User: How does a small helical binder grip a surface where hydrophobic side chains and exposed backbone lie among charged residues? The target is a VapC family toxin of a type II toxin-antitoxin system, from an Actinomycetes bacterium.

Target: MVRQTLPAAREAGSATPRPAFLGLHQRGSRLTLYLDASALVKAFLSEPGSDTVLGLLEEAEPRCTSRLSFVECHASFARGQRDERVTSKEVATLIRDFARRWSDLIVVELDGRVGERAGELAHRYWLRASDAIHLASALQLAGDTPPSLRFACWDRRLWEVAGVVGFTRVPEALA

Starting binder: MSRTIISLIEFFLDHARQFIEVVEEGKKGGDLGSPETVEELLSHLRFMIQFLEMIIRKIDREAR

Backbone model:
Amino acid sequence: MVRQTLPAAREAGSATPRPAFLGLHQRGSRLTLYLDASALVKAFLSEPGSDTVLGLLEEAEPRCTSRLSFVECHASFARGQRDERVTSKEVATLIRDFARRWSDLIVVELDGRVGERAGELAHRYWLRASDAIHLASALQLAGDTPPSLRFACWDRRLWEVAGVVGFTRVPEALA
Amino acid sequence: MSRTIISLIEFFLDHARQFIEVVEEGKKGGDLGSPETVEELLSHLRFMIQFLEMIIRKIDREAR
């Protein structure tokens, strides 16, 4: 019988007490930051929200994202070149800078658990596949402490659902 | 300096605790070898490895 996990709750059974993870998320002066691709790309391509993302990246630890973001960011760079927003030389610089920053990120792999949870979230909240993967990835990273994780994205639907599932959101409000 | 490293250690410890809980629950339920349990154990281990690698790099950078 396959065990099914609902996306809204990570509860131990009634006999299992809450993990004794005392003070970790309440004592940190920095909040862990999860970024989806819409947020992460702002560190490399100048657009509304870039100053916010750059500031967050300087202060947050750890900084986290999905393996999917690697592909999504590269696709954005290629699109920027195709649309002549950036030159080929600028794209080469972006790729080099991206590789350097990527090495400092905690990466959530798209494994079977993330995939199954993403499927459930897509049904429950009517999310696009990429949004569901990002939300599932953040939930898997957070473990038992979702409120201590800040979820950064600029997509309104994903941003709304991130709040519903208990994440502190960045930005605090979307324009 | 140490606040960043402490935060990484705290995340490492959270996933280590969850790994232990999965092992203990799997022993009671007899499903340690199930694909779902193995994936959960691997998920925690992958996070723990990444947090440790980052801690090592930050300590090394600060020693320079």

Reply: It has to cover the nonpolar patches while giving partners to the polar groups it buries. All structures and binding outcomes here are computed, not measured. Each candidate is compared with the reference, the best design so far.

User: Binder R46, on the second helix, forms a salt bridge with target D111. What does R46E do?

Reply: Computed binding goes down, and no reliable pose emerges. A carboxylate here probably repels the aspartate that arginine attracted.

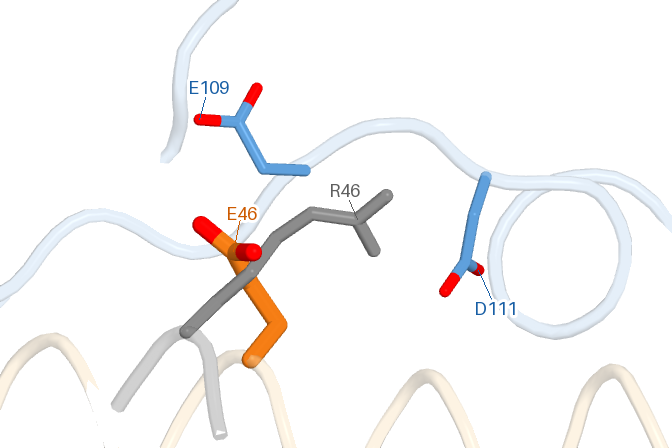
R46E beside target E109 and D111, with the old side chain gray, the new one orange and target residues blue. Here and below, any dashes link polar atoms that lie close in one sampled model; a bond that most other predictions lack is treated as absent in the text.

User: Further along, binder R57 pairs with target D104. How about R57F?

Reply: It scores below the reference, with its placement uncertain. Phenylalanine cannot form that salt bridge, a likely cost.

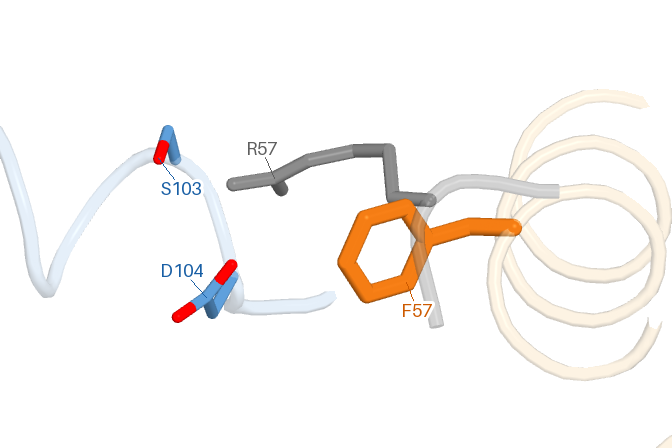
R57F with target S103 and D104.

User: On the first helix, S7 only grazes target E61 and P62. And S7N?

Reply: Computed binding goes up, making this the reference. Asparagine hydrogen-bonds to target T32 and the backbone of E61, apparently reaching partners that serine cannot.

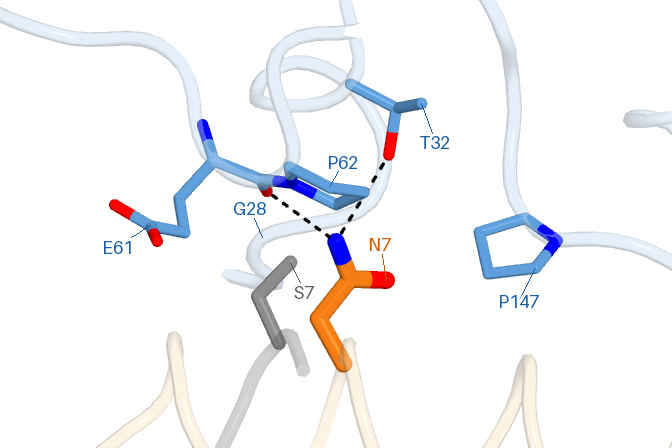
S7N near target T32, E61 and P62.

User: Binder M54 rests against target D104 and I106. What happens with M54H?

Reply: The candidate scores far below the reference and has no dependable pose. A rigid, polar ring may fit beside that isoleucine less well than flexible methionine.

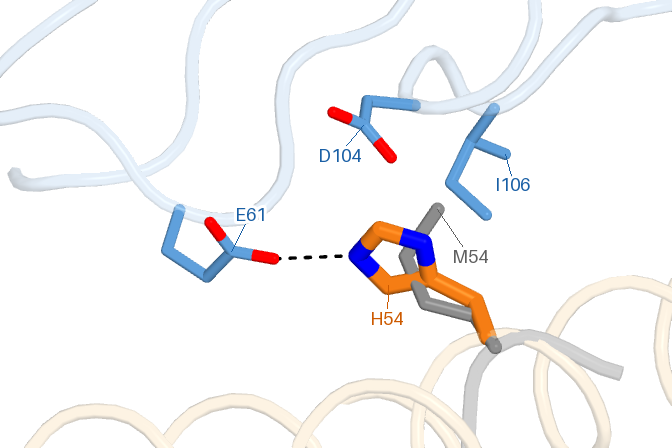
M54H with target E61, D104 and I106.

User: Binder E39 hydrogen-bonds to the backbone of target G112 and R113, near the like-charged D111. Q50 touches target I106 and bonds to the V107 backbone. What about E39Q with Q50L?

Reply: Computed binding goes down sharply, leaving no trustworthy pose. Leucine cannot keep the side-chain hydrogen bond to V107, which may matter, but neither mutation is tested alone.

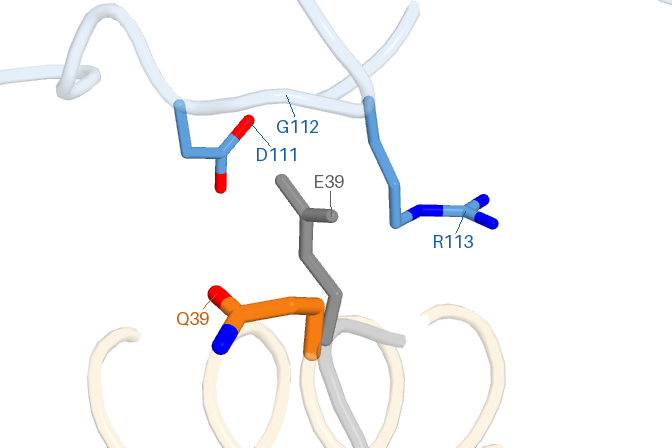
E39Q overlaid on the reference pose, with target D111, G112 and R113.

User: Binder F47 lies against target V108, Q140 and L141. Suppose F47L comes with E39N, at the glutamate beside target G112 and R113?

Reply: That scores far above the reference and replaces it. L47 and N39 still pack against those residues, while binder S43 gains a hydrogen bond to target D111. Removing a negative charge near D111 may help, as may leucine's smaller size; their shares are unknown.

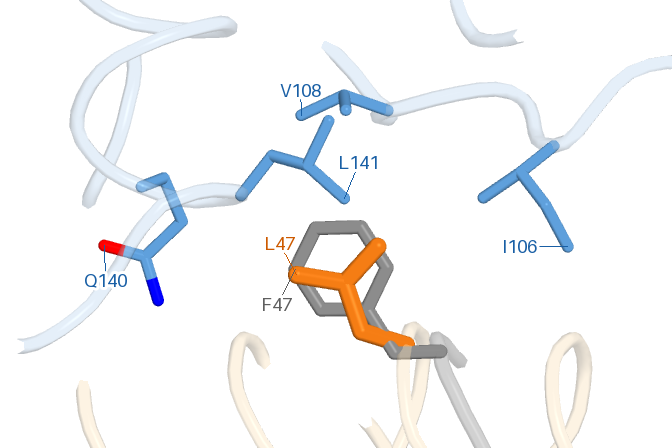
F47L among target I106, V108, Q140 and L141.

User: Binder R3 sits near target R27, L47 covers target V108, Q140 and L141, and F51 covers target I106 and L141. How do R3Y, L47V and F51E fare?

Reply: Computed binding goes down a long way, and the binder shifts. Y3 has no lasting contact, V47 keeps only L141, and E51 just brushes I106. Shrinking one hydrophobic side chain and charging another probably undermines the central packing.

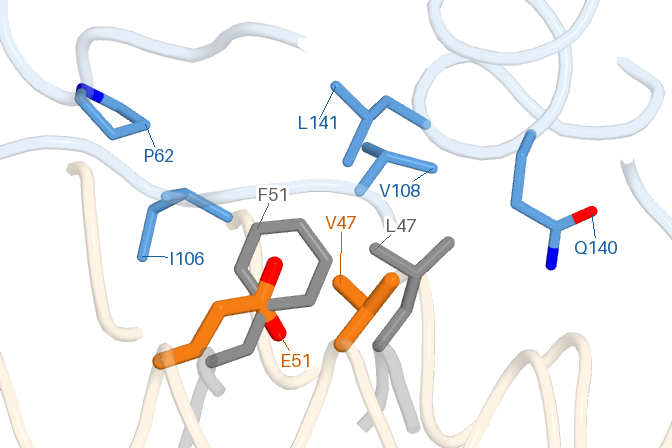
L47V and F51E with target I106, V108, Q140 and L141.

User: Binder F11 touches target T32 and P62, E40 pairs with target R113, and Q50 bonds to the target's V107 backbone. What of F11L, E40T and Q50W?

Reply: Together they score far below the reference, without a credible pose. Losing the salt bridge or crowding the strand with tryptophan could each contribute.

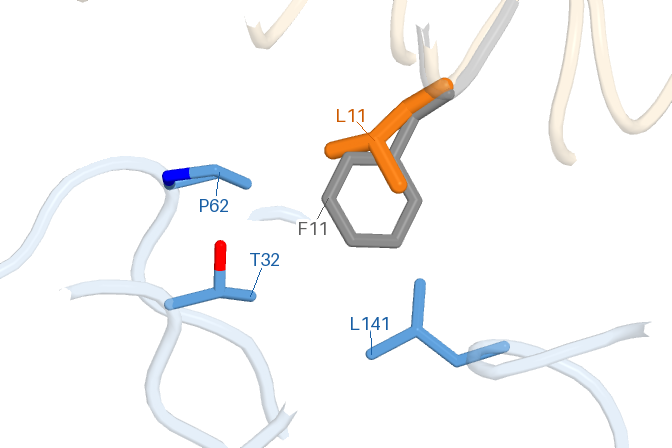
F11L overlaid on the reference pose, with target T32, P62 and L141.

User: Binder E10 has no stable contact, Q18 skims target G143 and D144, and R57 bonds to the target's S103 backbone. What about E10A, Q18R and R57K?

Reply: Computed binding goes up, and all three carry forward. R18 hydrogen-bonds to the backbone of target Q140, K57 keeps the S103 bond and adds a salt bridge with target D104, and A10 grazes target L24. The new polar contacts plausibly outweigh the loss of binder N7's bond to target E61 and binder E40's bridge to target R113.

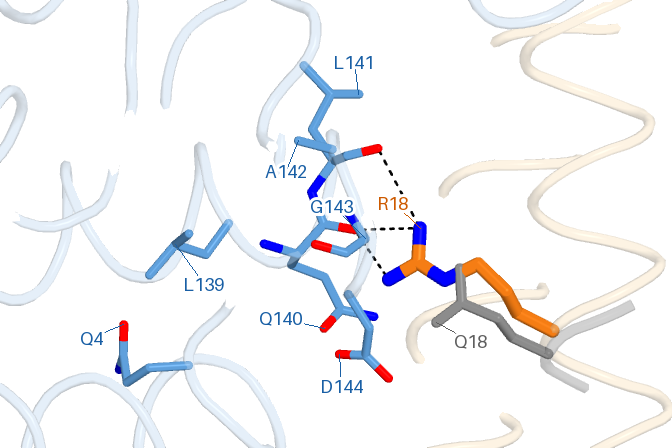
Q18R near target Q140, G143 and D144.

User: Binder M54 still lies on target D104 and I106. What does M54A do?

Reply: The candidate scores level with the reference, which stays. Alanine hardly reaches I106, so methionine's packing seems dispensable.

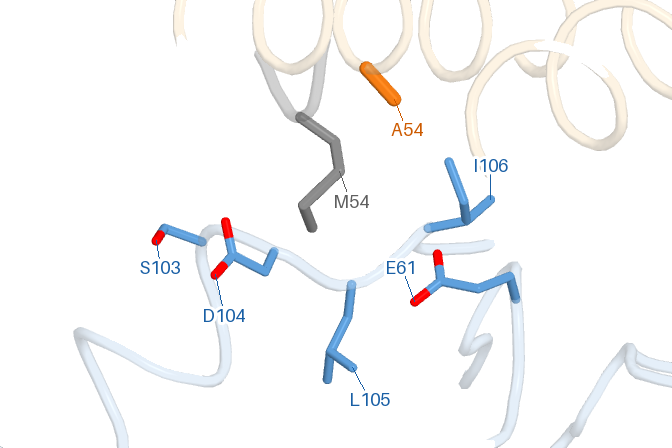
M54A with target D104, L105 and I106.

User: Binder L8 touches target P62, E40 touches target R113, and L47 covers target V108, Q140 and L141. And L8P, E40Q and L47F?

Reply: Computed binding goes down steeply, and the pose is unresolved. Proline may disrupt the first helix, though the other mutations could also contribute.

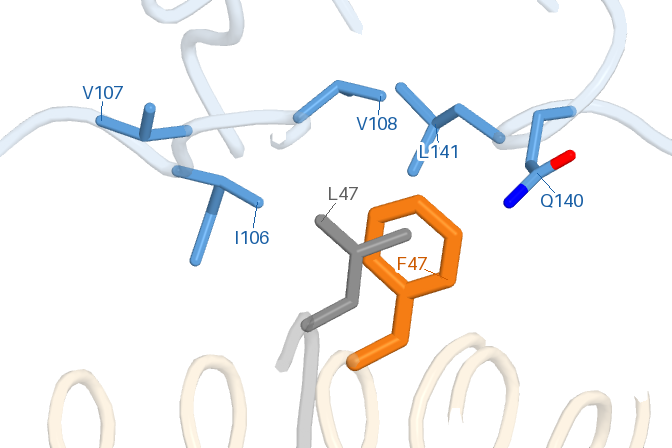
L47F among target V108, Q140 and L141.

User: Binder N39 sits against target G112 and R113, while R46 touches target E109 and pairs with D111. How about N39E with R46H?

Reply: The pair scores far below the reference. E39 bonds to the G112 backbone but brings negative charge near D111, H46 only skims E109, and binder S43 loses its D111 bond. Adding an acid while removing a cation probably suits this acidic patch poorly.

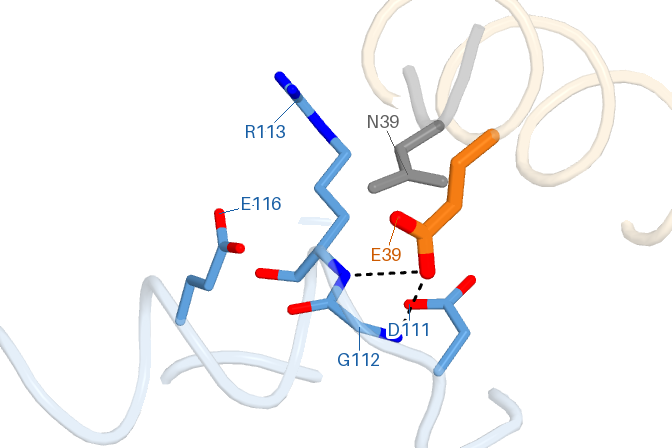
N39E with target D111, G112 and R113.

User: Binder F51 spans target I106 and L141. What happens with F51M?

Reply: Computed binding goes down by a large margin. The binder shifts, and methionine makes only glancing contact with I106. Hydrophobicity alone seems insufficient; the broad ring probably fills the space between the two target residues.

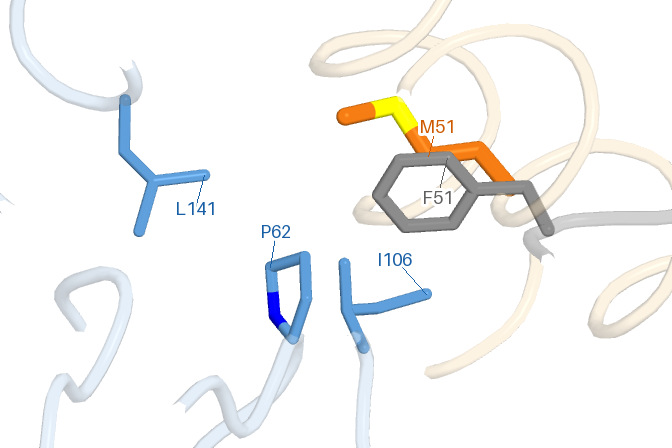
F51M with target P62, I106 and L141.

User: Binder R18 and Q50 bond to the target backbone at Q140 and V107 respectively, and K58 pairs with target E61 near R63. What about R18T, Q50V and K58R?

Reply: This scores far below the reference, with no convincing pose. Threonine is probably too short for R18's bond, and valine's side chain cannot hydrogen-bond, but the causes are not separable.

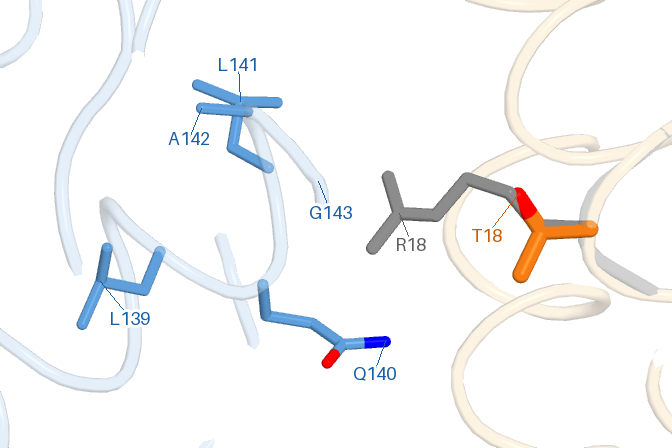
R18T overlaid on the reference pose, with target Q140 and L141.

User: Binder T4 touches target E61, L47 covers target V108, Q140 and L141, and M54 meets target D104 and I106. How do T4I, L47V and M54F fare?

Reply: Computed binding goes down heavily. I4 and F54 keep their predecessors' partners, but V47 loses V108 and scarcely reaches the other two. That suggests valine is too short, although it never appears alone.

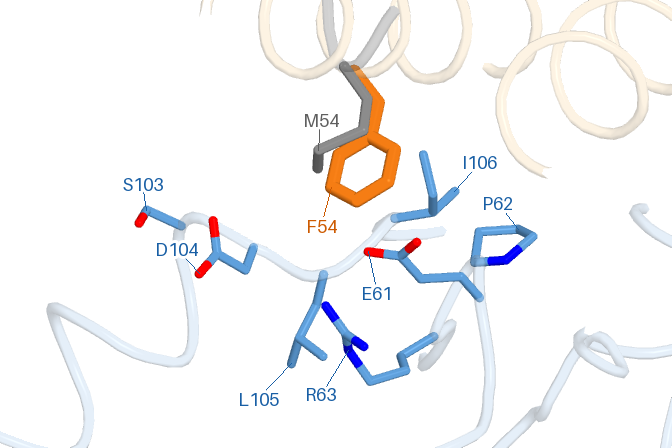
M54F with target D104, L105 and I106.

User: Binder F11 touches target T32, P62 and L141, R46 pairs with target D111, and Q50 bonds to the target's V107 backbone. What of F11G, R46H and Q50S?

Reply: The candidate scores above the reference and takes its place. G11 makes no persistent contact, H46 packs against target E109 and hydrogen-bonds to D111, and S50 keeps the V107 bond. Binder L8 also reaches target I106, while binder E40 and K58 gain salt bridges to target R113 and D104. Smaller side chains may let the helices settle differently. Since R46H recurs here, its earlier result may reflect the accompanying N39E.

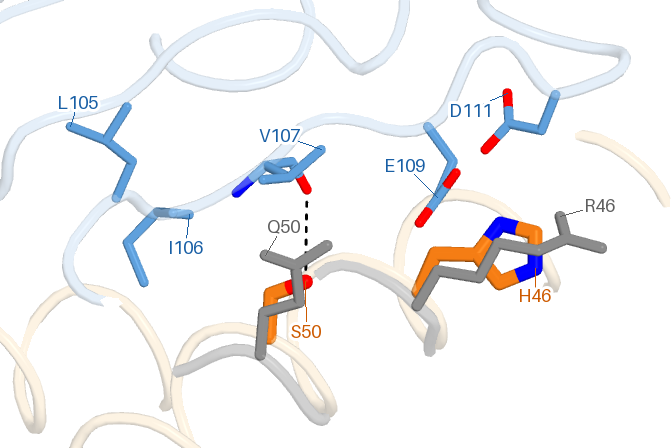
Q50S and R46H with target V107, E109 and D111.

User: Binder T4 rests on target E61, and I20 has no regular target contact. And T4A with I20A?

Reply: Computed binding goes down. A4 still touches E61 and binder N7 regains its backbone bond there, but binder K58 loses its bridge to target D104. These contacts offer no clear explanation.

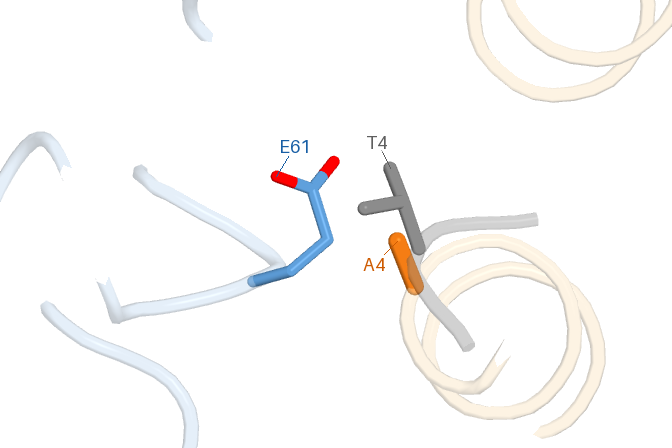
T4A beside target E61.

User: Binder N7 now only brushes target E61 and P62. What does N7K do?

Reply: It scores far below the reference. The binder adopts a different pose, with K7 against target D104. A long, charged side chain may not fit the original arrangement, even where contacts were light.

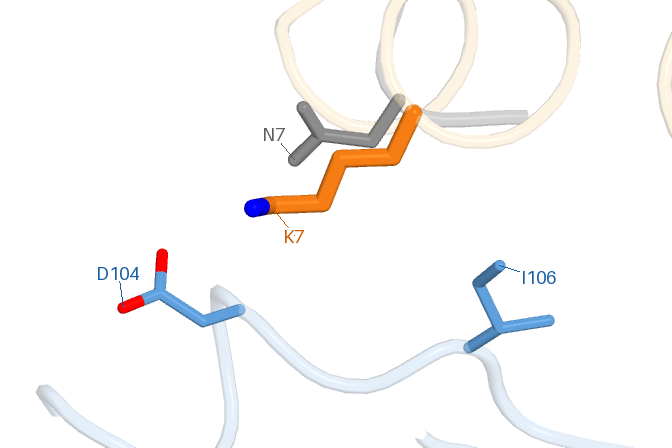
N7K with target D104 and I106, the old binder overlaid on the new pose.

User: Binder E36 has no consistent contact, and M54 lies along target D104, L105 and I106. How about E36R with M54H?

Reply: Computed binding goes down. R36 pairs with target E116 but approaches the like-charged R113. H54 keeps methionine's partners and bonds to the L105 backbone, while binder L8 loses target P62 and binder K58 loses target D104. The new bonds apparently fail to offset the repulsion and lost contacts.

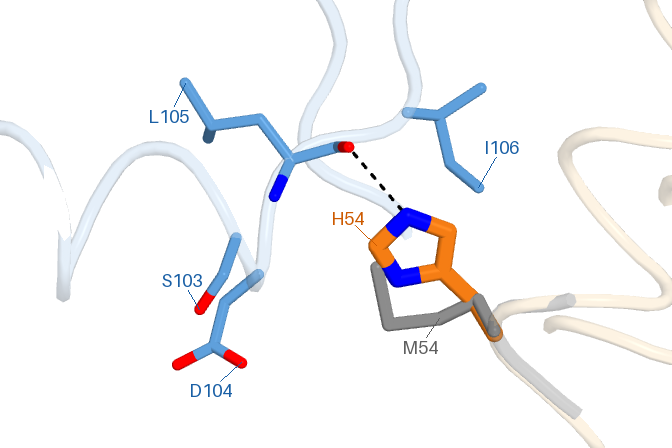
M54H with target D104, L105 and I106.

User: Which design comes out best, and what does this target want?

Reply: The best carries S7N, E10A, F11G, Q18R, E39N, R46H, F47L, Q50S and R57K. Its computed binding is far above the start's, with a confidently predicted interface.

Final binder: MSRTIINLIAGFLDHARRFIEVVEEGKKGGDLGSPETVNELLSHLHLMISFLEMIIKKIDREAR

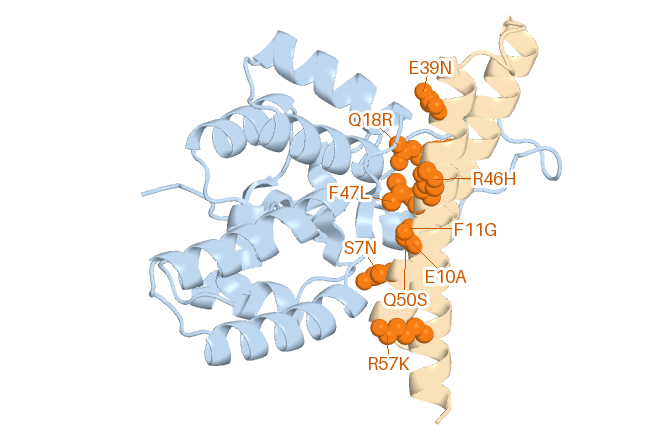
The final complex, with the target pale blue, the binder pale orange and side chains that differ from the start as orange spheres.

The predictions favor a hydrophobic center, with binder L47 on target V108, Q140 and L141, and binder F51 and L8 on target P62 and I106. The ring at 51 has direct support, whereas leucine at 47 is judged only in combinations. Binder position 54 tolerates methionine or alanine.

Around that center, they favor hydrogen-bonding side chains: binder S50 and R18 for the target backbone at V107 and Q140, and binder S43 and H46 for target D111. Neutral asparagine suits binder positions 7 and 39. Binder K57, K58 and R61 supply positive charge to target D104, and binder E40 pairs with target R113.

They disfavor acids facing target D111, and binders with valine at 47, methionine or glutamate at 51, histidine at 54, phenylalanine at 57 or lysine at 7. Every candidate placing a hydrophobic residue at 50 also scores lower, though always alongside other mutations.